# Side-chain swaps in a minibinder against a DUF3349 protein

The target was a DUF3349 domain-containing protein from Micromonospora: MLPSHLIRELETLRRAYPDGVPGEDYLPLLVVLWPDFSDRNLAAVVAELTQGHPVDVNHDATAAVAGRRRPPASDVERVRERLASAGYVVDDGETHE

The starting design was a minibinder of 94 residues: SIFAEFLKKLAELLKAGPKTASEALDALEKAASLVSEELLEIVERLKAEGLESREDVSEAFVLGLQAAGYSSSDRKAFVEVYQAGTDAFPEANN

Backbone model:
Amino acid sequence: MLPSHLIRELETLRRAYPDGVPGEDYLPLLVVLWPDFSDRNLAAVVAELTQGHPVDVNHDATAAVAGRRRPPASDVERVRERLASAGYVVDDGETHE
Amino acid sequence: SIFAEFLKKLAELLKAGPKTASEALDALEKAASLVSEELLEIVERLKAEGLESREDVSEAFVLGLQAAGYSSSDRKAFVEVYQAGTDAFPEANN
């Protein structure tokens, strides 16, 4: 169950991806979100968005940020701009920067 | 903090230019042994995993830090230090 304090963030992400998250955007999305959420919150919100499992999301995010699956910076910036256009802002006291 | 001290030691050790997973693990082990038995235990578990690249090492260590309860801020700081140190040197075994 998604914690209620993440519902606004999930709605913003759904605005950015109304037809679902394309495969090429998944890892860059995790890189963009990584600094803005705790591990638990990131896993929960992205698992709900993609209809996946939080453990899988956590491992994917770690691989994207620290492992062999680091996406190109251009993909990360493209996704960051897409989220910003949908109204994504950092305002919930999550770790960022 | 103890983790900040670990990162300072790690940054210095990474100046030696570790080019393999084994050399990166040695740097982590040395930095951890200077500051924290808990961090050393995490590194010791990684040494048994047969990790093949410096990226596999950082991924496994981040997962180990997460399981041990280190904050996302601490893990982000580790990634920044580790990648700054290793990206400066081409990897020898992948």
């Amino acid at each position: 169950m998604l914690p209620s304090h993440l519902i606004r963030e999930l709605e913003t992400l759904r605005r950015a991806y109304p037809d679902g998250v394309p495969g090429e955007d998944y890892l860059p999305l995790l890189v963009v979100l990584w600094p803005d959420f705790s591990d638990r919150n990131l896993a929960a919100v992205v698992a709900e968005l993609t209809q996946g499992h939080p453990v899988d999301v956590n491992h994917d995010a770690t691989a994207a940020v620290a492992g062999r699956r680091r996406p190109p910076a251009s993909d990360v910036e493209r996704v960051r701009e897409r989220l910003a256009s949908a109204g994504y802002v950092v305002d919930d006291g999550e770790t960022h920067e | 903090s103890i983790f900040a001290e670990f990162l300072k030691k790690l940054a210095e050790l990474l100046k030696a230019g570790p080019k393999t997973a084994s050399e990166a693990l040695d740097a982590l082990e040395k930095a951890a042994s200077l500051v924290s038995e808990e961090l050393l235990e995490i590194v010791e578990r990684l040494k048994a995993e047969g990790l093949e690249s410096r990226e596999d090492v950082s991924e496994a260590f981040v997962l180990g830090l997460q399981a041990a309860g280190y904050s996302s801020s601490d893990r982000k700081a580790f990634v920044e230090v580790y990648q700054a140190g290793t990206d400066a040197f081409p990897e020898a075994n992948n």

The site on the target was largely helical. One stretch ran from Trp34 to Asp39, while another ran from Asn58 through Thr62 to Ala66 and on into a loop bearing Gly67, Arg68 and Arg70.

All structures and outcomes here were computed rather than measured, so every verdict on binding is a prediction. Each trial made a swap in the best binder so far, the incumbent. The first incumbent, the starting design, could not be placed reliably on the target.

## Trial 1: Gln66→His

Gln66→His, in the binder's fourth helix, came out behind in the prediction. Neither the amide nor the imidazole version had a trustworthy position on the target, so contacts could not explain the difference.

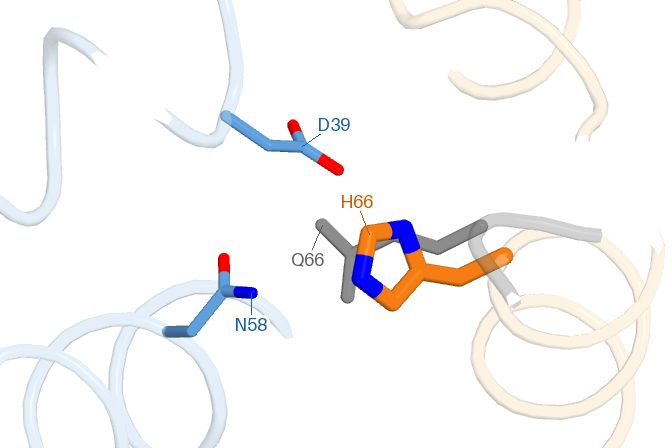
Gln66→His with target Asp39 and Asn58, the old side chain in gray, the new in orange and the target's residues in blue. Each close-up shows one of several predicted models, with close polar atoms joined by dashes; the text counts only contacts that most of the models share.

## Trial 2: Gln66→Phe

Gln66→Phe, at the same position, was also computed to be unfavorable. A nonpolar ring left the binding mode just as uncertain, and the starting design remained the incumbent.

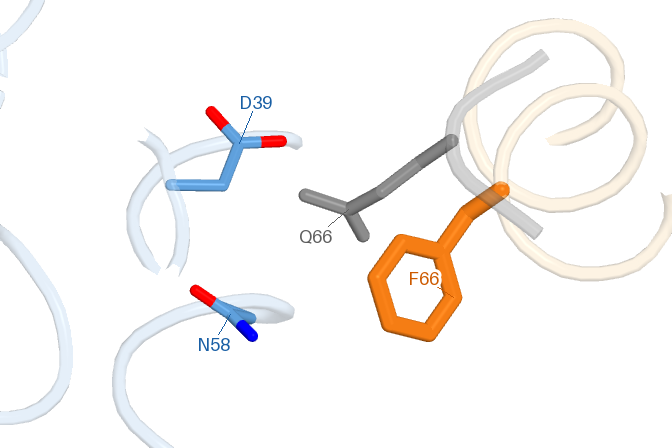
Gln66→Phe, shown with target Asp39 and Asn58.

## Trial 3: Arg75→Gln

With Arg75→Gln, in the binder's fifth helix, the modelled interface improved greatly. The binder now took up a well-defined position, with Gln75 hydrogen-bonded to target Asp39. Arginine can also pair with aspartate, so the advantage may have come from the better fit of a shorter side chain. This design became the incumbent.

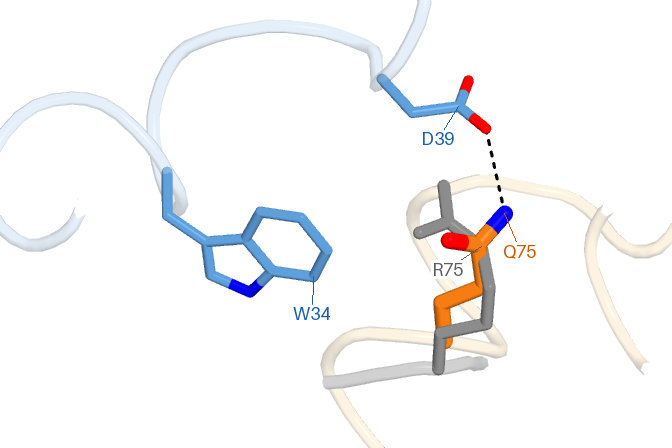
Arg75→Gln, with Trp34 and Asp39 of the target.

## Trial 4: Lys76→Gln

Lys76→Gln, one residue along the helix, was predicted to be damaging. Lysine had hydrogen-bonded to the target's backbone at Trp34, Pro35 and Phe37 while lying against Trp34 and Pro35. Glutamine kept only the contact with Pro35. It probably could not replace a long side chain whose ammonium tip can serve several carbonyls at once.

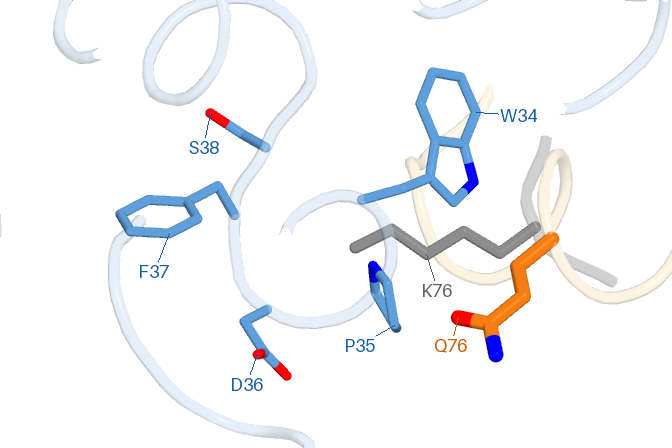
Lys76→Gln beside the target stretch from Trp34 to Ser38.

## Trial 5: Gln83→Ala

Further along the fifth helix, Gln83→Ala made the modelled interface deteriorate. Glutamine had hydrogen-bonded to the backbone of target Val65 and rested against target Arg70. Alanine, with only a methyl group, lost the bond and merely grazed the arginine. Binder Glu59 also lost contact with target Gly67.

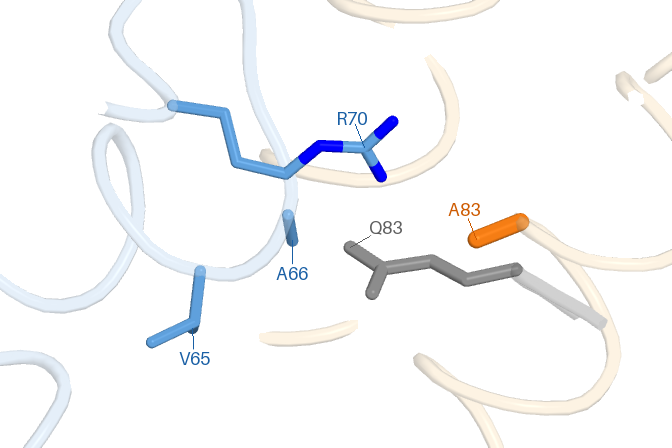
Gln83→Ala, with target Val65, Ala66 and Arg70.

## Trial 6: Lys76→Ile

Lys76→Ile fell behind the incumbent in the prediction. Isoleucine preserved the packing against target Trp34 and Pro35, and binder Gln83 gained a hydrogen bond to target Arg70, but lysine's bonds to the target backbone were gone. Together with the glutamine result, this suggested that position 76 needed lysine's charged tip as well as its hydrocarbon stem.

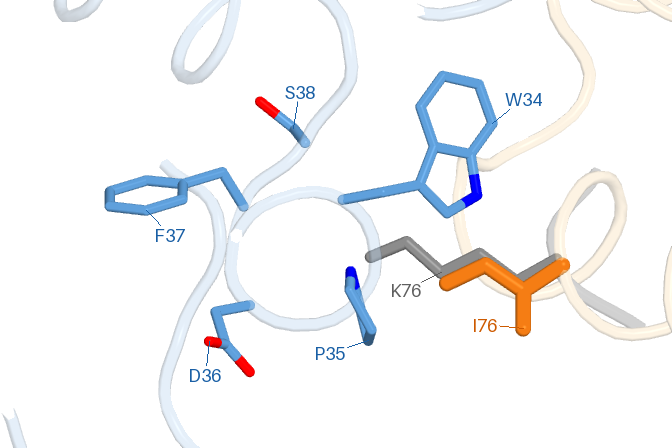
Lys76→Ile, with target Trp34, Pro35 and Phe37 among the residues drawn.

## Trial 7: Gln66→Asn

Gln66→Asn was computed to be strongly unfavorable. In the incumbent, Gln66 hydrogen-bonded to target Asn58; with asparagine, the binder no longer had a reliable placement. The amide group was the same but the side chain was one methylene shorter, so reach seemed to matter.

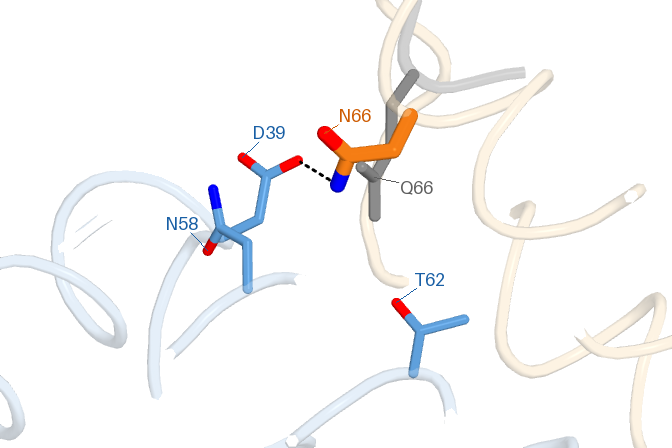
Gln66→Asn, with target Asp39, Asn58 and Thr62.

## Trial 8: Gln83→Trp

After Gln83→Trp, the modelled interface deteriorated sharply. The indole still lay against target Arg70 but made no bond to the Val65 backbone, and binder Asp87 lost its salt bridge to Arg70. Binder Glu59 gained a backbone-to-backbone hydrogen bond with target Ala66 while parting from target Thr62. The bulky ring may have shifted how both binder helices sat.

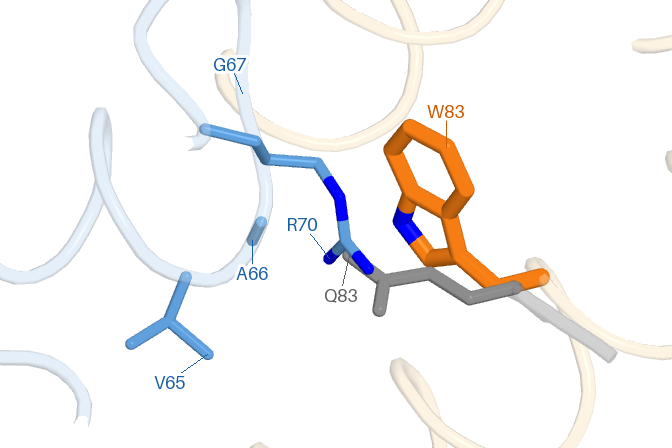
Gln83→Trp, with target Val65, Ala66, Gly67 and Arg70.

## Trial 9: Leu63→Phe

Leu63→Phe, in the fourth helix, was predicted to be tolerated, finishing about level with the incumbent. Leucine had touched target Thr62, and phenylalanine reached target His59 as well. There was apparently room for a ring but no clear benefit from it, so leucine stayed.

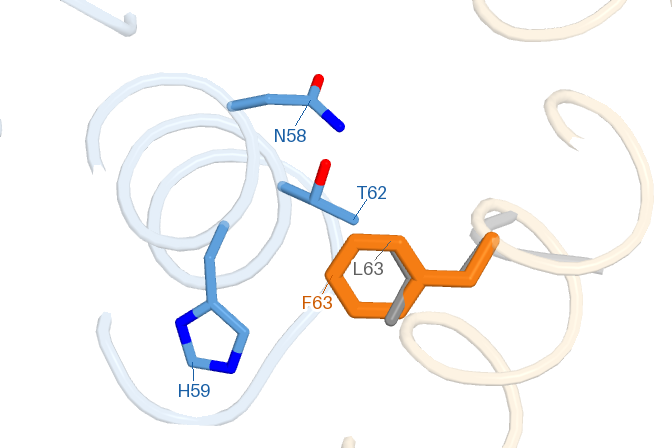
Leu63→Phe near Asn58, His59 and Thr62 of the target.

## Trial 10: Glu55→Ala

Glu55→Ala, early in the fourth helix, came out ahead in the prediction. Both residues sat against Gly67 and Arg68 in the target's loop, so the contacts did not explain the gain. Perhaps a small, helix-favoring residue offered the same packing with no flexible side chain to immobilize. Ala55 joined Gln75 in the incumbent.

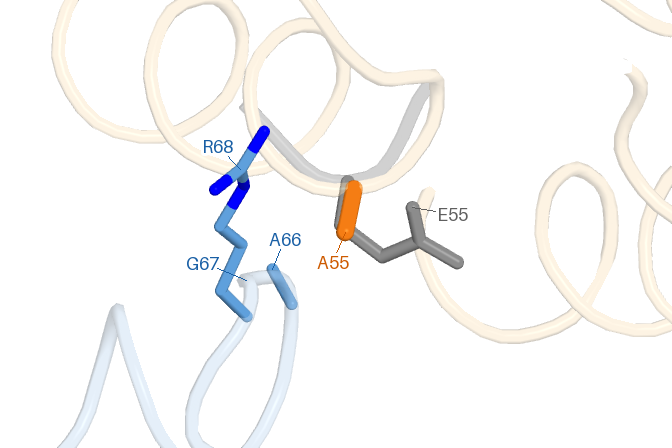
Glu55→Ala, with target Ala66, Gly67 and Arg68.

## Trial 11: Val62→Phe

Val62→Phe, midway along the fourth helix, was predicted to be severely damaging. Valine had contacted target Thr62, and the ring added target Trp34 and Ala66. Binder Val79 and the backbone of binder Glu59 also engaged Ala66.

However, binder Gln66 lost its hydrogen bonds to target Asn58 and Thr62, and binder Ser72 lost its bond to the backbone of target Asp39. The added bulk seemed to buy packing at the expense of more valuable polar contacts.

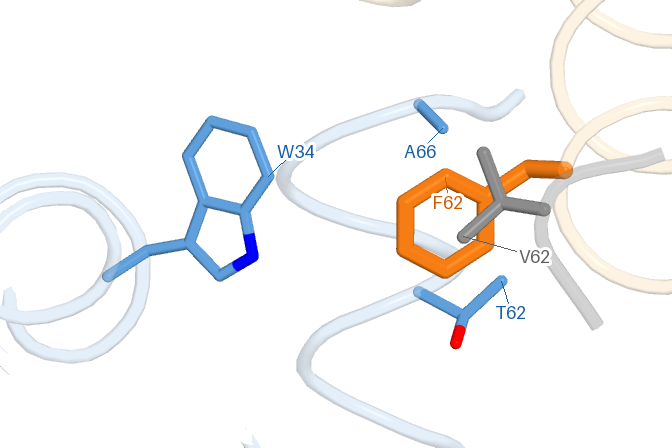
Val62→Phe, with the target's Trp34, Thr62 and Ala66.

## Trial 12: Leu63→Tyr

Leu63→Tyr was computed to be unfavorable. Like phenylalanine, tyrosine kept leucine's contact with target Thr62 and added His59, so contacts alone did not distinguish the rings. The hydroxyl may have been costly to bury without a partner.

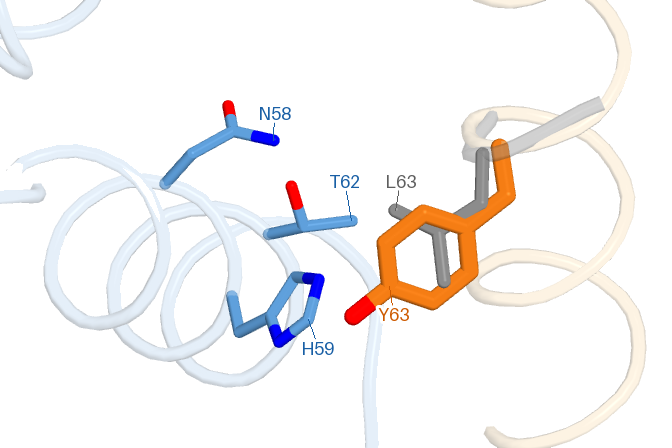
Leu63→Tyr, with target Asn58, His59 and Thr62.

## Trial 13: Leu63→Gly

Leu63→Gly came out far behind in the prediction. The side chain that had rested on target Thr62 was gone, and the binder's position became uncertain. Glycine also tends to destabilize helices, so lost packing and a looser fourth helix could both have contributed.

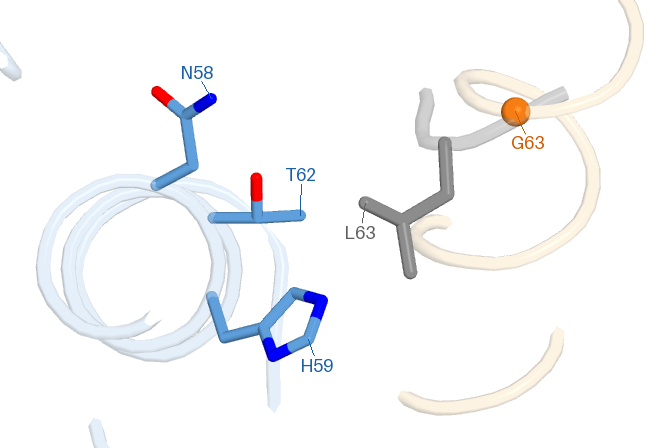
Leu63→Gly, shown alongside target Asn58, His59 and Thr62.

## Trial 14: Glu52→Met

With Glu52→Met, in a binder loop, the modelled interface deteriorated greatly. Glutamate had only brushed target Arg68, and methionine made no lasting target contact. Binder Asp56 stopped packing against Arg68, although binder Val62 picked up target Ala66. So faint a direct contact hardly explained the loss; the negative charge may have helped hold the arginine near Asp56.

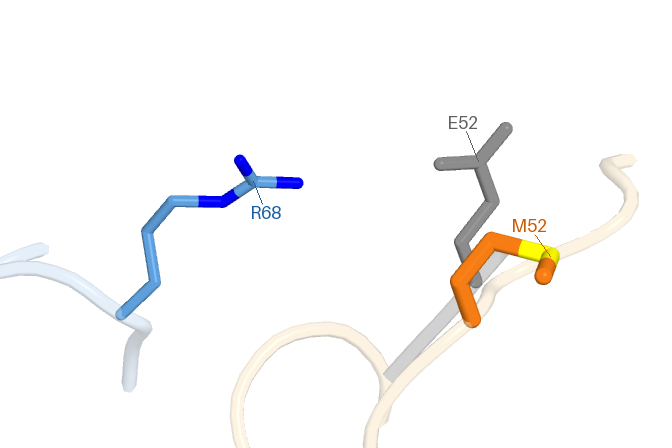
Glu52→Met and the target's Arg68.

## Trial 15: Gln66→Tyr

Gln66→Tyr was predicted to be highly damaging. In this incumbent, glutamine hydrogen-bonded to target Asn58 and Thr62, whereas the tyrosine variant had no dependable binding mode. A rigid ring probably could not reproduce the amide's geometry, a reading consistent with the earlier histidine and phenylalanine swaps.

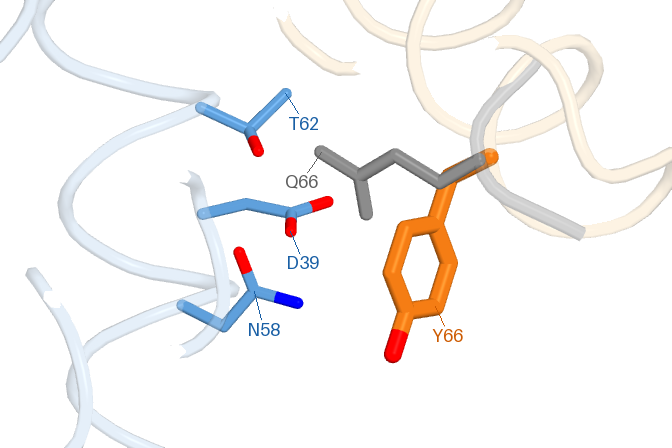
Gln66→Tyr, with target Asp39, Asn58 and Thr62.

## Trial 16: Glu59→Tyr

Glu59→Tyr, in the fourth helix, was computed to be favorable. Glutamate had lain against target Thr62, Ala63 and Gly67, and tyrosine kept Thr62 and Ala63. These small, uncharged residues plausibly suited an aromatic face better than a carboxylate, which is costly to withdraw from water. Tyr59 was carried forward with Ala55 and Gln75.

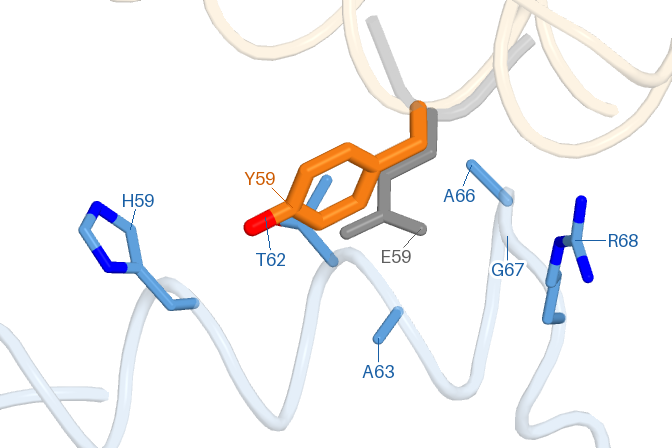
Glu59→Tyr, with target residues including Thr62, Ala63 and Gly67.

## Trial 17: Gln83→Trp

Gln83→Trp, repeated on the new incumbent, again came out far behind in the prediction. Tryptophan hydrogen-bonded to the target backbone at Ala66 instead of Val65 and lost touch with Arg70. Binder Tyr59 reached target Arg68, but binder Ala55 and Asp56 stopped packing against the target's loop. Once more, the large ring appeared to disturb contacts well beyond its own position.

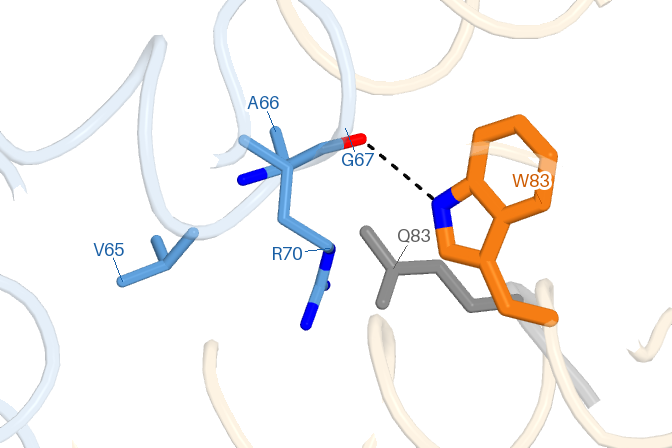
Gln83→Trp beside target Val65, Ala66, Gly67 and Arg70.

## Glu55→Ala/Glu59→Tyr/Arg75→Gln

The best design overall carried Glu55→Ala/Glu59→Tyr/Arg75→Gln. It came out far ahead of the start in the prediction and had a confidently modelled interface.

Its sequence was: SIFAEFLKKLAELLKAGPKTASEALDALEKAASLVSEELLEIVERLKAEGLESRADVSYAFVLGLQAAGYSSSDQKAFVEVYQAGTDAFPEANN

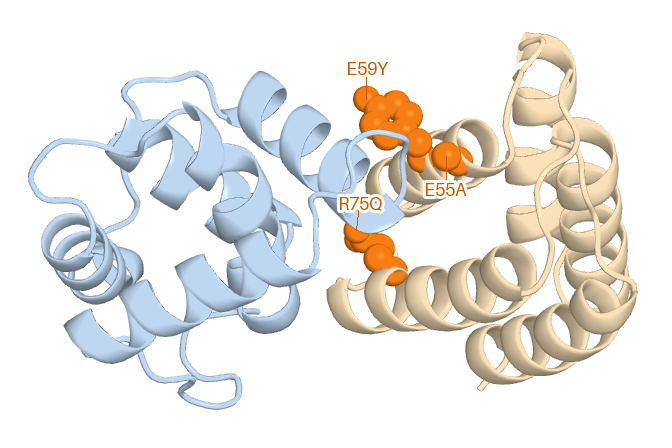
The whole final complex, with the target in pale blue, the binder in pale orange and the side chains that differ from the start as orange spheres.

## What the predictions favored

The binder's fourth and fifth helices carried the interface. On the fifth, the predictions favored polar side chains: Ser72 and Gln75 for target Asp39, Lys76 for the target backbone around Trp34 to Phe37, Gln83 for the backbone of target Val65, and acidic Asp87 for target Arg70.

On the fourth, they favored small Ala55 against the target's loop, Asp56 in a salt bridge with target Arg68, and Ser58 bonded to the backbone of target Ala66. Aromatic Tyr59, compact Val62 and leucine or phenylalanine at position 63 surrounded target Thr62, while Gln66 bonded to that threonine and to target Asn58. The roles of binder Asp56, Ser58, Ser72 and Asp87 rested on modelled contacts alone, since none was swapped.

The predictions argued against large rings at binder positions 62, 66 and 83, shorter side chains at 66, 76 and 83, glycine or tyrosine at 63, and methionine in place of acidic Glu52. Overall, they favored packing that left the hydrogen bonds and salt bridges around it intact.